# Refining a nanobody against a bacterial thioesterase domain-containing protein

The starting design is a nanobody, a single antibody domain of 117 residues, modelled against a bacterial thioesterase domain-containing protein. All structures and binding outcomes here are computed predictions, not measurements, and only experiments could confirm them.

Target sequence, possibly one domain of the protein: MRKFELKRSDFSYSYKVATRWKDMDSYGHVNNATYLTYFEDARITMIKKWKLKEKSLIVASIKVDYLAQIKHPSSLEVCAKVSRVGGSSFDVLSYIFEEGGDKPVAVSTIVVVCFDYERQRPVRVFPQILEEVKE

Starting nanobody: DVQLVESGGGVVQPGGSLRLSCVASGYPISNSRLGWYRQAPGKEREKVAHISTSGSANYADSAKGRFTISRDESKNTVYLQMNSLRPEDTAAYYCRAYDFRDNRVYWGQGTLVTVSS

A model of the two together, with the target as the first chain:
């Protein structure tokens, strides 16, 4: 019951999103698939700060927990951080908060692989990602 | 063997400038958070600045606006440009590298900066 207790201050990155009318499904709530685009925008913003070479990462899997429905209009804050580092992969943990709310409406864990696109194989996790989890 | 060698220290008047250099050998600096620390007589060593593996700089309050950390990966070198120097900046300045591949800290031998009239 008391899952997902991280606060905005526990995340290094955030991205603000305003919903659009077209984000809603026929029941008047943001479509579950649209949440993935909100998570992606935050992840891309975070990764961009690392200044990695283009085509160096590939998404291996995505898990989303939908905790509350979102209605348009809404202002959202998508928070992200690196939550696990493996040999060639890492996890991005993201919370979506509504403006003024302190509980997440959705949570995602995305597994990302450091990847050599020319040789089509995984590579060792880049030092920028190792630095993200070091304090 | 990993070595860090500082240079560029010296004696300068208040308001002057110095540029410190730290050349790394034995590994590429791209794997490391690189920083400058200083130790004044009778005081504990303190951070002045660091630069992340992605190139983001962070400064101690005493250095903000006056000092600039930078790096040149082709020369395997990290720099500290020190402007508007004050007597309280007098210290031995040390280069530090935290290598994220081996989780080790490397220190240089230091270079002395003296700010006096």
């Amino acid at each position: 019951m008391r899952k997902f207790e991280l606060k905005r201050s526990d995340f290094s990155y955030s991205y603000k999103v305003a919903t659009r009318w077209k984000d809603m499904d026929s029941y008047g709530h943001v479509n579950n698939a649209t949440y993935l685009t909100y998570f992606e925008d935050a992840r891309i913003t975070m990764i961009k700060k690392w200044k990695l070479k283009e085509k160096s990462l590939i998404v291996a899997s995505i898990k989303v927990d939908y905790l509350a429905q979102i209605k348009h209009p809404s202002s959202l804050e998508v928070c992200a951080k690196v939550s696990r580092v493996g040999g060639s992969s890492f996890d991005v943990l993201s919370y979506i908060f509504e403006e003024g709310g302190d509980k997440p409406v959705a949570v995602s864990t995305i597994v990302v692989v450091c990847f050599d696109y020319e040789r089509q194989r995984p590579v060792r996790v880049f030092p920028q990602i190792l630095e993200e989890v070091k304090e | 063997d990993v070595q860090l060698v500082e240079s560029g220290g010296g004696v300068v008047q208040p308001g002057g400038s110095l540029r410190l250099s730290c050349v790394a050998s034995g590994y590429p600096i791209s794997n490391s958070r690189l920083g400058w620390y200083r130790q004044a007589p009778g005081k504990e060593r303190e951070k002045v600045a660091h630069i992340s593996t992605s190139g983001s700089a962070n400064y101690a309050d005493s250095a903000k606006g006056r000092f600039t950390i930078s790096r040149d990966e082709s020369k395997n070198t990290v720099y500290l440009q020190m402007n508007s120097l004050r007597p309280e900046d007098t210290a031995a300045y040390y280069c530090r590298a935290y290598d994220f591949r081996d989780n080790r800290v490397y220190w240089g031998q230091g270079t002395l900066v003296t700010v006096s009239s």

Residues are numbered sequentially along each chain, not by an antibody scheme. The nanobody sits near the end of the target chain, using all three of its binding loops, CDR1, CDR2 and CDR3. From CDR1, Arg33 forms a salt bridge with target Glu131. In CDR2, Thr53 rests against target Pro127, Gln128 and Glu131 and hydrogen-bonds to the last of these, while Ser54 touches target Trp50.

In CDR3, Tyr98 lies against target Lys134, and Phe100 meets target Leu130, Glu131 and Lys134. Arg101 hydrogen-bonds to the backbone of target Val125, close to the positive charge of target Arg124.

Each mutant is made from, and compared with, the parent, meaning the best design so far. Mutations always refer to the nanobody.

## CDR3 around target Leu130 and Lys134

The first mutant, Phe100Tyr, is strongly disfavored by the calculation. In the parent, the phenyl ring lies against target Leu130, Glu131 and Lys134, whereas the mutant cannot be placed on the target with confidence. Tyrosine adds only a hydroxyl, so a plausible inference is that this spot has little room for a longer side chain or no partner for a polar tip. Phe100 stays.

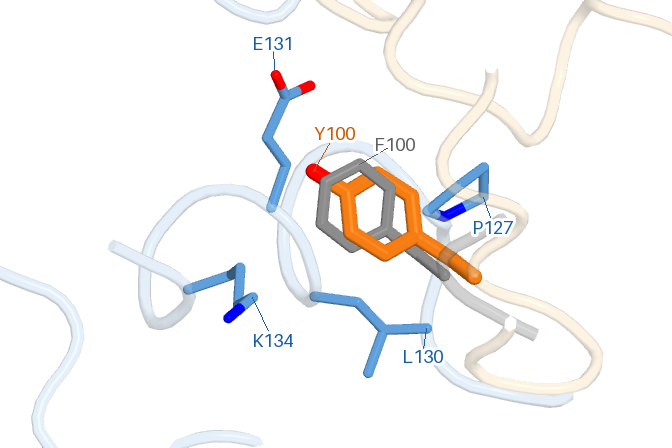
Phe100Tyr overlaid on the parent's pose near target Pro127, Leu130, Glu131 and Lys134, with the old side chain in gray, the new one in orange and target residues in blue. These views use one predicted model apiece and draw its polar contacts as dashes; the text counts only contacts that most of the models share.

With Asn103Asp, also in CDR3, predicted affinity is higher. Asparagine makes no consistent contact with the target, but aspartate forms a salt bridge with target Lys134. The two side chains are almost the same shape, so the new negative charge is the likely source of the gain. Nanobody Thr53 loses its packing against target Glu131, evidently an affordable cost, and this mutant becomes the parent.

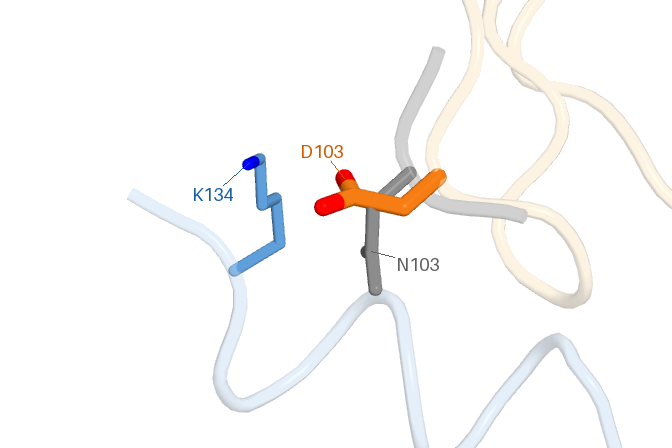
Asn103Asp shown with target Lys134.

Tyr98Arg ranks far lower. In the current parent, Tyr98 only grazes target Lys134, yet replacing it leaves the model without a reliable binding arrangement. So light a contact does not explain so large a loss. Arginine may be repelled by the lysine, or the tyrosine may help hold CDR3 in shape. Tyr98 is retained.

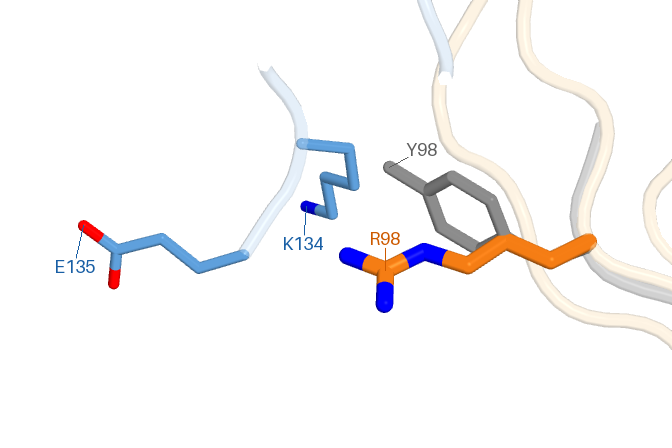
Tyr98Arg overlaid on the parent's pose, with target Lys134 and Glu135.

For Phe100His, predicted affinity is much lower. The phenylalanine's contacts with target Leu130, Glu131 and Lys134 again give way to an uncertain placement. Histidine is smaller than phenylalanine, so crowding alone cannot account for both substitutions here. What histidine shares with tyrosine is polarity, which suggests that this surface prefers plain hydrocarbon. The parent is unchanged.

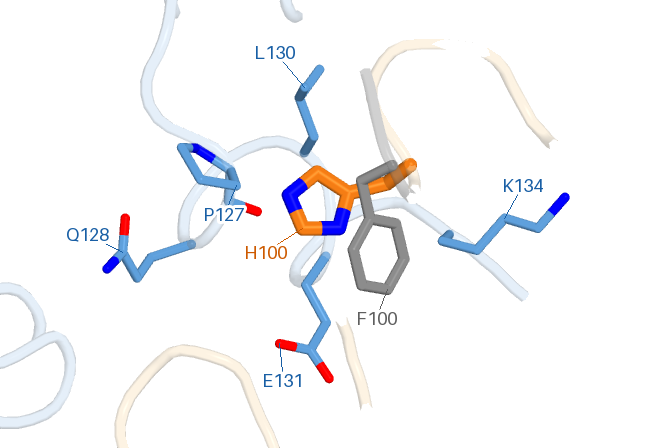
Phe100His overlaid on the parent's pose, among target Pro127, Gln128, Leu130, Glu131 and Lys134.

## CDR3 beside target Arg124, and CDR2 beside Glu131

Arg101Tyr is favored by the calculation. The parent's arginine lies against target Arg124, bringing like charges together. Tyrosine keeps contact with Arg124, extends across target Pro127 and Leu130, and hydrogen-bonds to the backbone of target Val125. The gain probably combines relief from repulsion with a better fit, since a flat ring can cover nonpolar surface while its hydroxyl remains available for hydrogen bonding. Tyr101 joins Asp103 in the new parent.

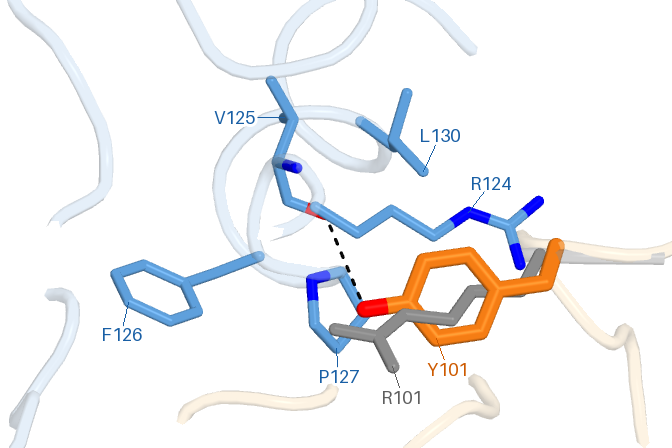
Arg101Tyr beside target Arg124, Val125, Phe126, Pro127 and Leu130.

The next mutant, Tyr101Val, ranks lower. Valine makes a backbone hydrogen bond with target Arg124, but the tyrosine's packing against Arg124, Pro127 and Leu130 is gone, as is its bond to Val125. A short, branched side chain apparently cannot span this patch, even though it is hydrophobic. Tyrosine stays.

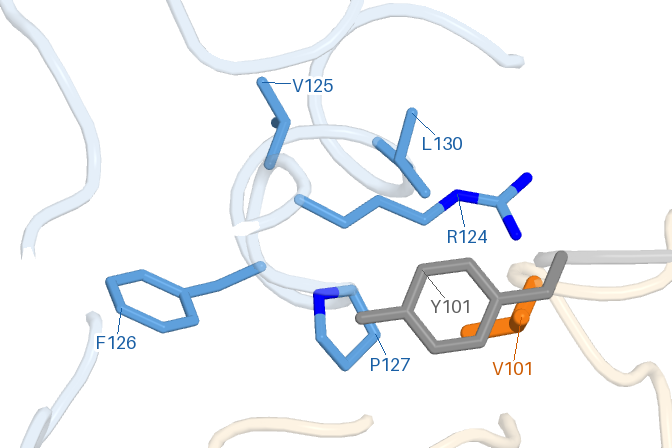
Tyr101Val with the target stretch from Arg124 to Pro127, and Leu130.

In CDR2, Ser52Leu leaves predicted affinity about the same. Serine only brushes target Glu131, while leucine settles against it. Extra contact need not bring a benefit, perhaps because a nonpolar group has little to offer a glutamate already engaged by nanobody Arg33 and Thr53. The mutation is not carried forward.

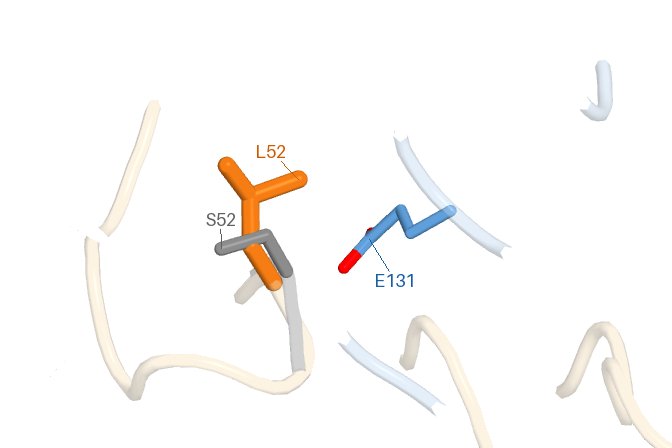
Ser52Leu next to target Glu131.

Tyr101Glu is heavily disfavored by the calculation. A negative charge near target Arg124 might seem attractive, but no salt bridge appears, only a backbone hydrogen bond with that residue. The ring's contacts and the bond to target Val125 are lost, and nanobody Thr53 also loses its backbone hydrogen bond with target Gln128. Covering this patch seems to matter more than matching its charge, and the parent keeps Tyr101.

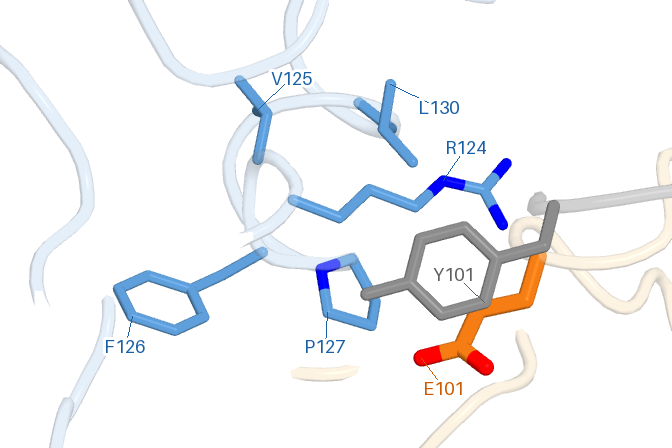
Tyr101Glu near target Arg124, Val125, Phe126, Pro127 and Leu130.

Predicted affinity is lower for Tyr101His. Histidine preserves part of the tyrosine's role: it lies against target Arg124 and hydrogen-bonds to the backbone of Val125. It also adds a backbone hydrogen bond with Arg124, and nanobody Tyr98 gains packing against target Lys134. However, the smaller ring no longer covers target Pro127 and Leu130, which suggests that these nonpolar contacts are an important part of what tyrosine contributes. The mutant is set aside.

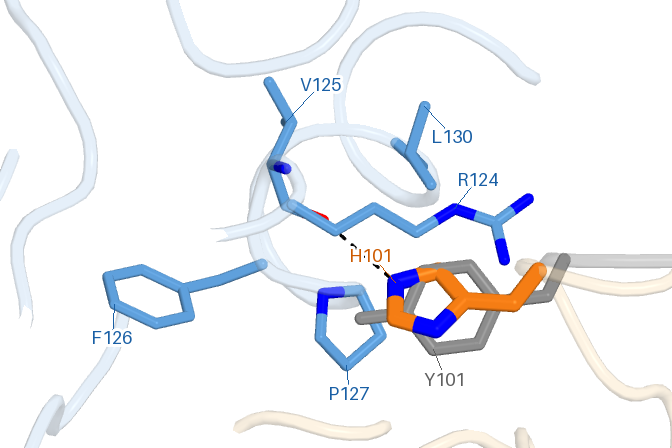
Tyr101His with target Arg124, Val125, Phe126, Pro127 and Leu130.

## CDR1 and the center of CDR3

A mutant combining Ser30Glu, Phe100Leu and Asp102Thr ranks higher. Position 30, in CDR1, only skims target Pro127 as either serine or glutamate, and position 102, in CDR3, has no lasting target contact before or after. The visible change is at position 100. Leucine keeps the phenylalanine's contacts with target Leu130, Glu131 and Lys134, including a backbone hydrogen bond with Lys134, and also reaches Pro127.

That fits a preference for hydrocarbon at this position, but none of the three mutations is tested alone, so the credit cannot be assigned. All three pass into the new parent.

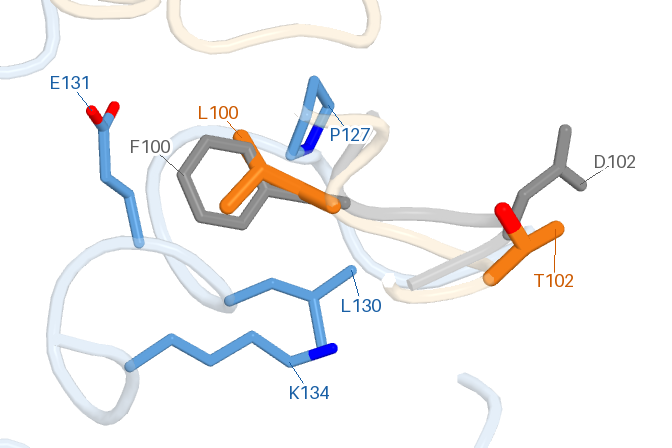
Phe100Leu and Asp102Thr, shown with target Pro127, Leu130, Glu131 and Lys134.

On this background, Tyr101Lys has much lower predicted affinity. The parent's tyrosine spans target Arg124, Pro127 and Leu130 and bonds to the Val125 backbone, while the mutant has no dependable docked position. Lysine removes the ring and returns a positive charge to the neighborhood of Arg124. Charge is probably not the whole story, because the earlier designs with arginine here do dock. Tyr101 remains.

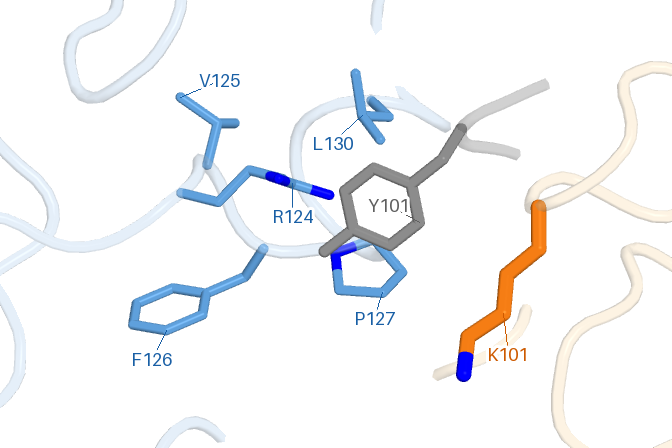
Tyr101Lys beside target Arg124, Val125, Phe126, Pro127 and Leu130.

Together, Arg33Tyr, Leu100Trp and Tyr101Val rank far below the parent. The model cannot settle on a placement, so only the old contacts can be examined. Arg33 supplies the salt bridge with target Glu131 and, in this parent, a hydrogen bond to the backbone of target Glu135. Tyrosine cannot replace that charge pairing, tryptophan may be too bulky for the leucine's place, and valine has already ranked lower on its own in an earlier parent. Any of these could contribute, and none is kept.

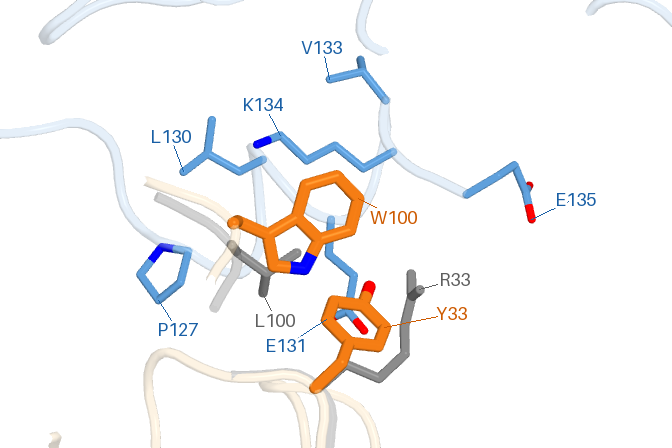
Leu100Trp and Arg33Tyr overlaid on the parent's pose, with target Pro127, Leu130, Glu131, Val133, Lys134 and Glu135.

Tyr101Glu, now made in the parent carrying Leu100, again ranks far lower. In place of the tyrosine's broad contact and hydrogen bond, glutamate makes only glancing contact with target Arg124 and Leu130. The change spreads: nanobody Thr53 and Leu100 both lose their packing against target Pro127, and Thr53 loses its backbone bond with Gln128. A new hydrogen bond from nanobody Arg33 to the backbone of target Lys134 does not compensate. Tyr101, which stays, appears to help seat its neighbors too.

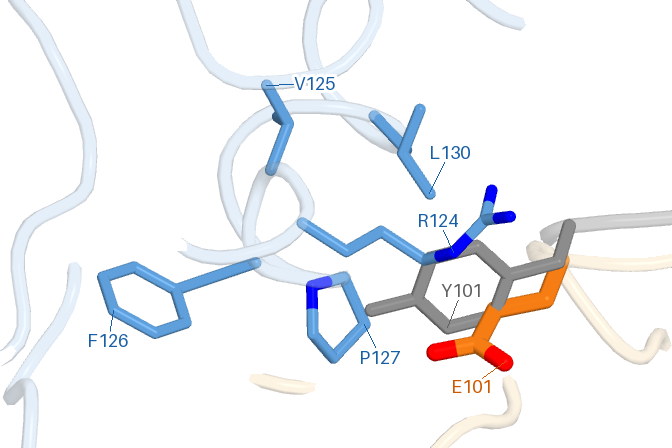
Tyr101Glu in the Leu100 background, near target Arg124, Val125, Phe126, Pro127 and Leu130.

## CDR2 against the target helix

The calculation strongly disfavors Thr53Phe. Phenylalanine still touches target Pro127 and Gln128 and keeps the backbone hydrogen bond with Glu131. It loses the threonine's side-chain hydrogen bond to Glu131 and the backbone bond with Gln128, and nanobody Leu100 slips away from Pro127. The likely lesson is that a small hydroxyl-bearing residue fits closely against this helix in a way that a large ring cannot. Thr53 is kept.

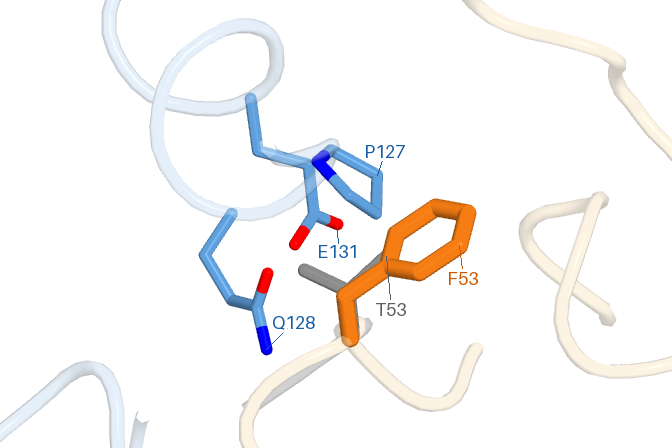
Thr53Phe against target Pro127, Gln128 and Glu131.

Next door, Ser52Phe ranks about level with the parent. As with leucine, the larger side chain turns the serine's marginal contact with target Glu131 into fuller packing, with no predicted benefit. Position 52 seems to have room for bulk without rewarding it, and serine stays.

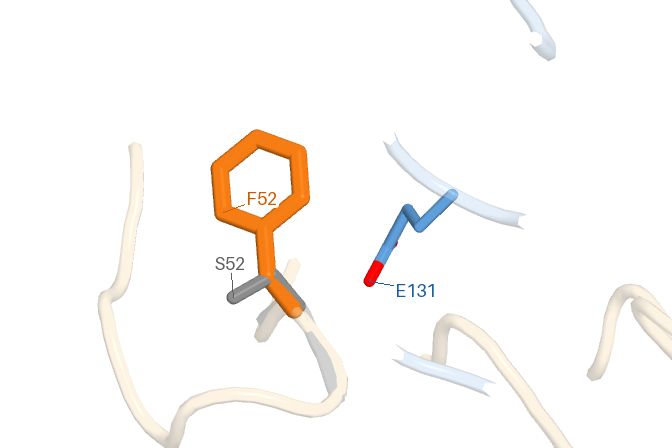
Ser52Phe next to target Glu131.

## The resulting complex

The best design carries Ser30Glu, Phe100Leu, Arg101Tyr, Asp102Thr and Asn103Asp. It ranks far higher than the starting nanobody, and its interface is predicted with confidence.

Final nanobody: DVQLVESGGGVVQPGGSLRLSCVASGYPIENSRLGWYRQAPGKEREKVAHISTSGSANYADSAKGRFTISRDESKNTVYLQMNSLRPEDTAAYYCRAYDLYTDRVYWGQGTLVTVSS

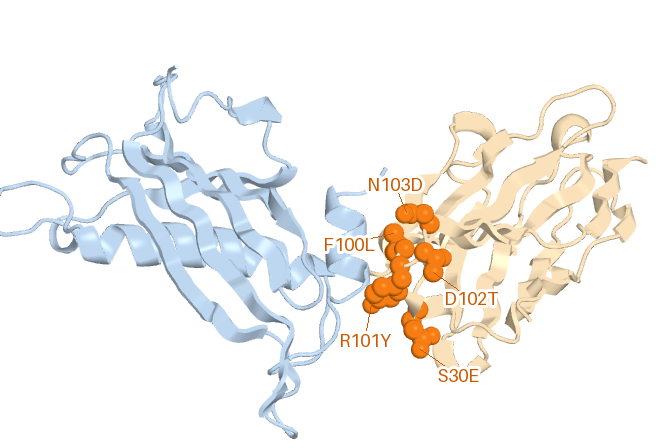
The whole final complex, with the target in pale blue, the nanobody in pale orange and the side chains that differ from the start as orange spheres.

## What this target wants from a binder

The predictions favor nonpolar cover over target Pro127 and Leu130, flanked by matched charges. Nanobody position 100 suits a hydrocarbon side chain, leucine or phenylalanine, while the more polar tyrosine and histidine are disfavored. At position 101, tyrosine is the best residue tried, reaching from target Arg124 to Leu130 and hydrogen-bonding to the Val125 backbone. Smaller residues and those of either charge rank lower there.

Around this center, the predictions favor aspartate at nanobody position 103 to pair with target Lys134, and a small hydrogen-bonding threonine at 53 over a bulky ring. Arg33 pairs with target Glu131 and Ser54 touches target Trp50 in the final model, though neither is varied alone. Arginine at position 98 is best avoided, added nonpolar bulk at 52 brings no computed gain, and the separate value of Glu30 and Thr102 remains unknown.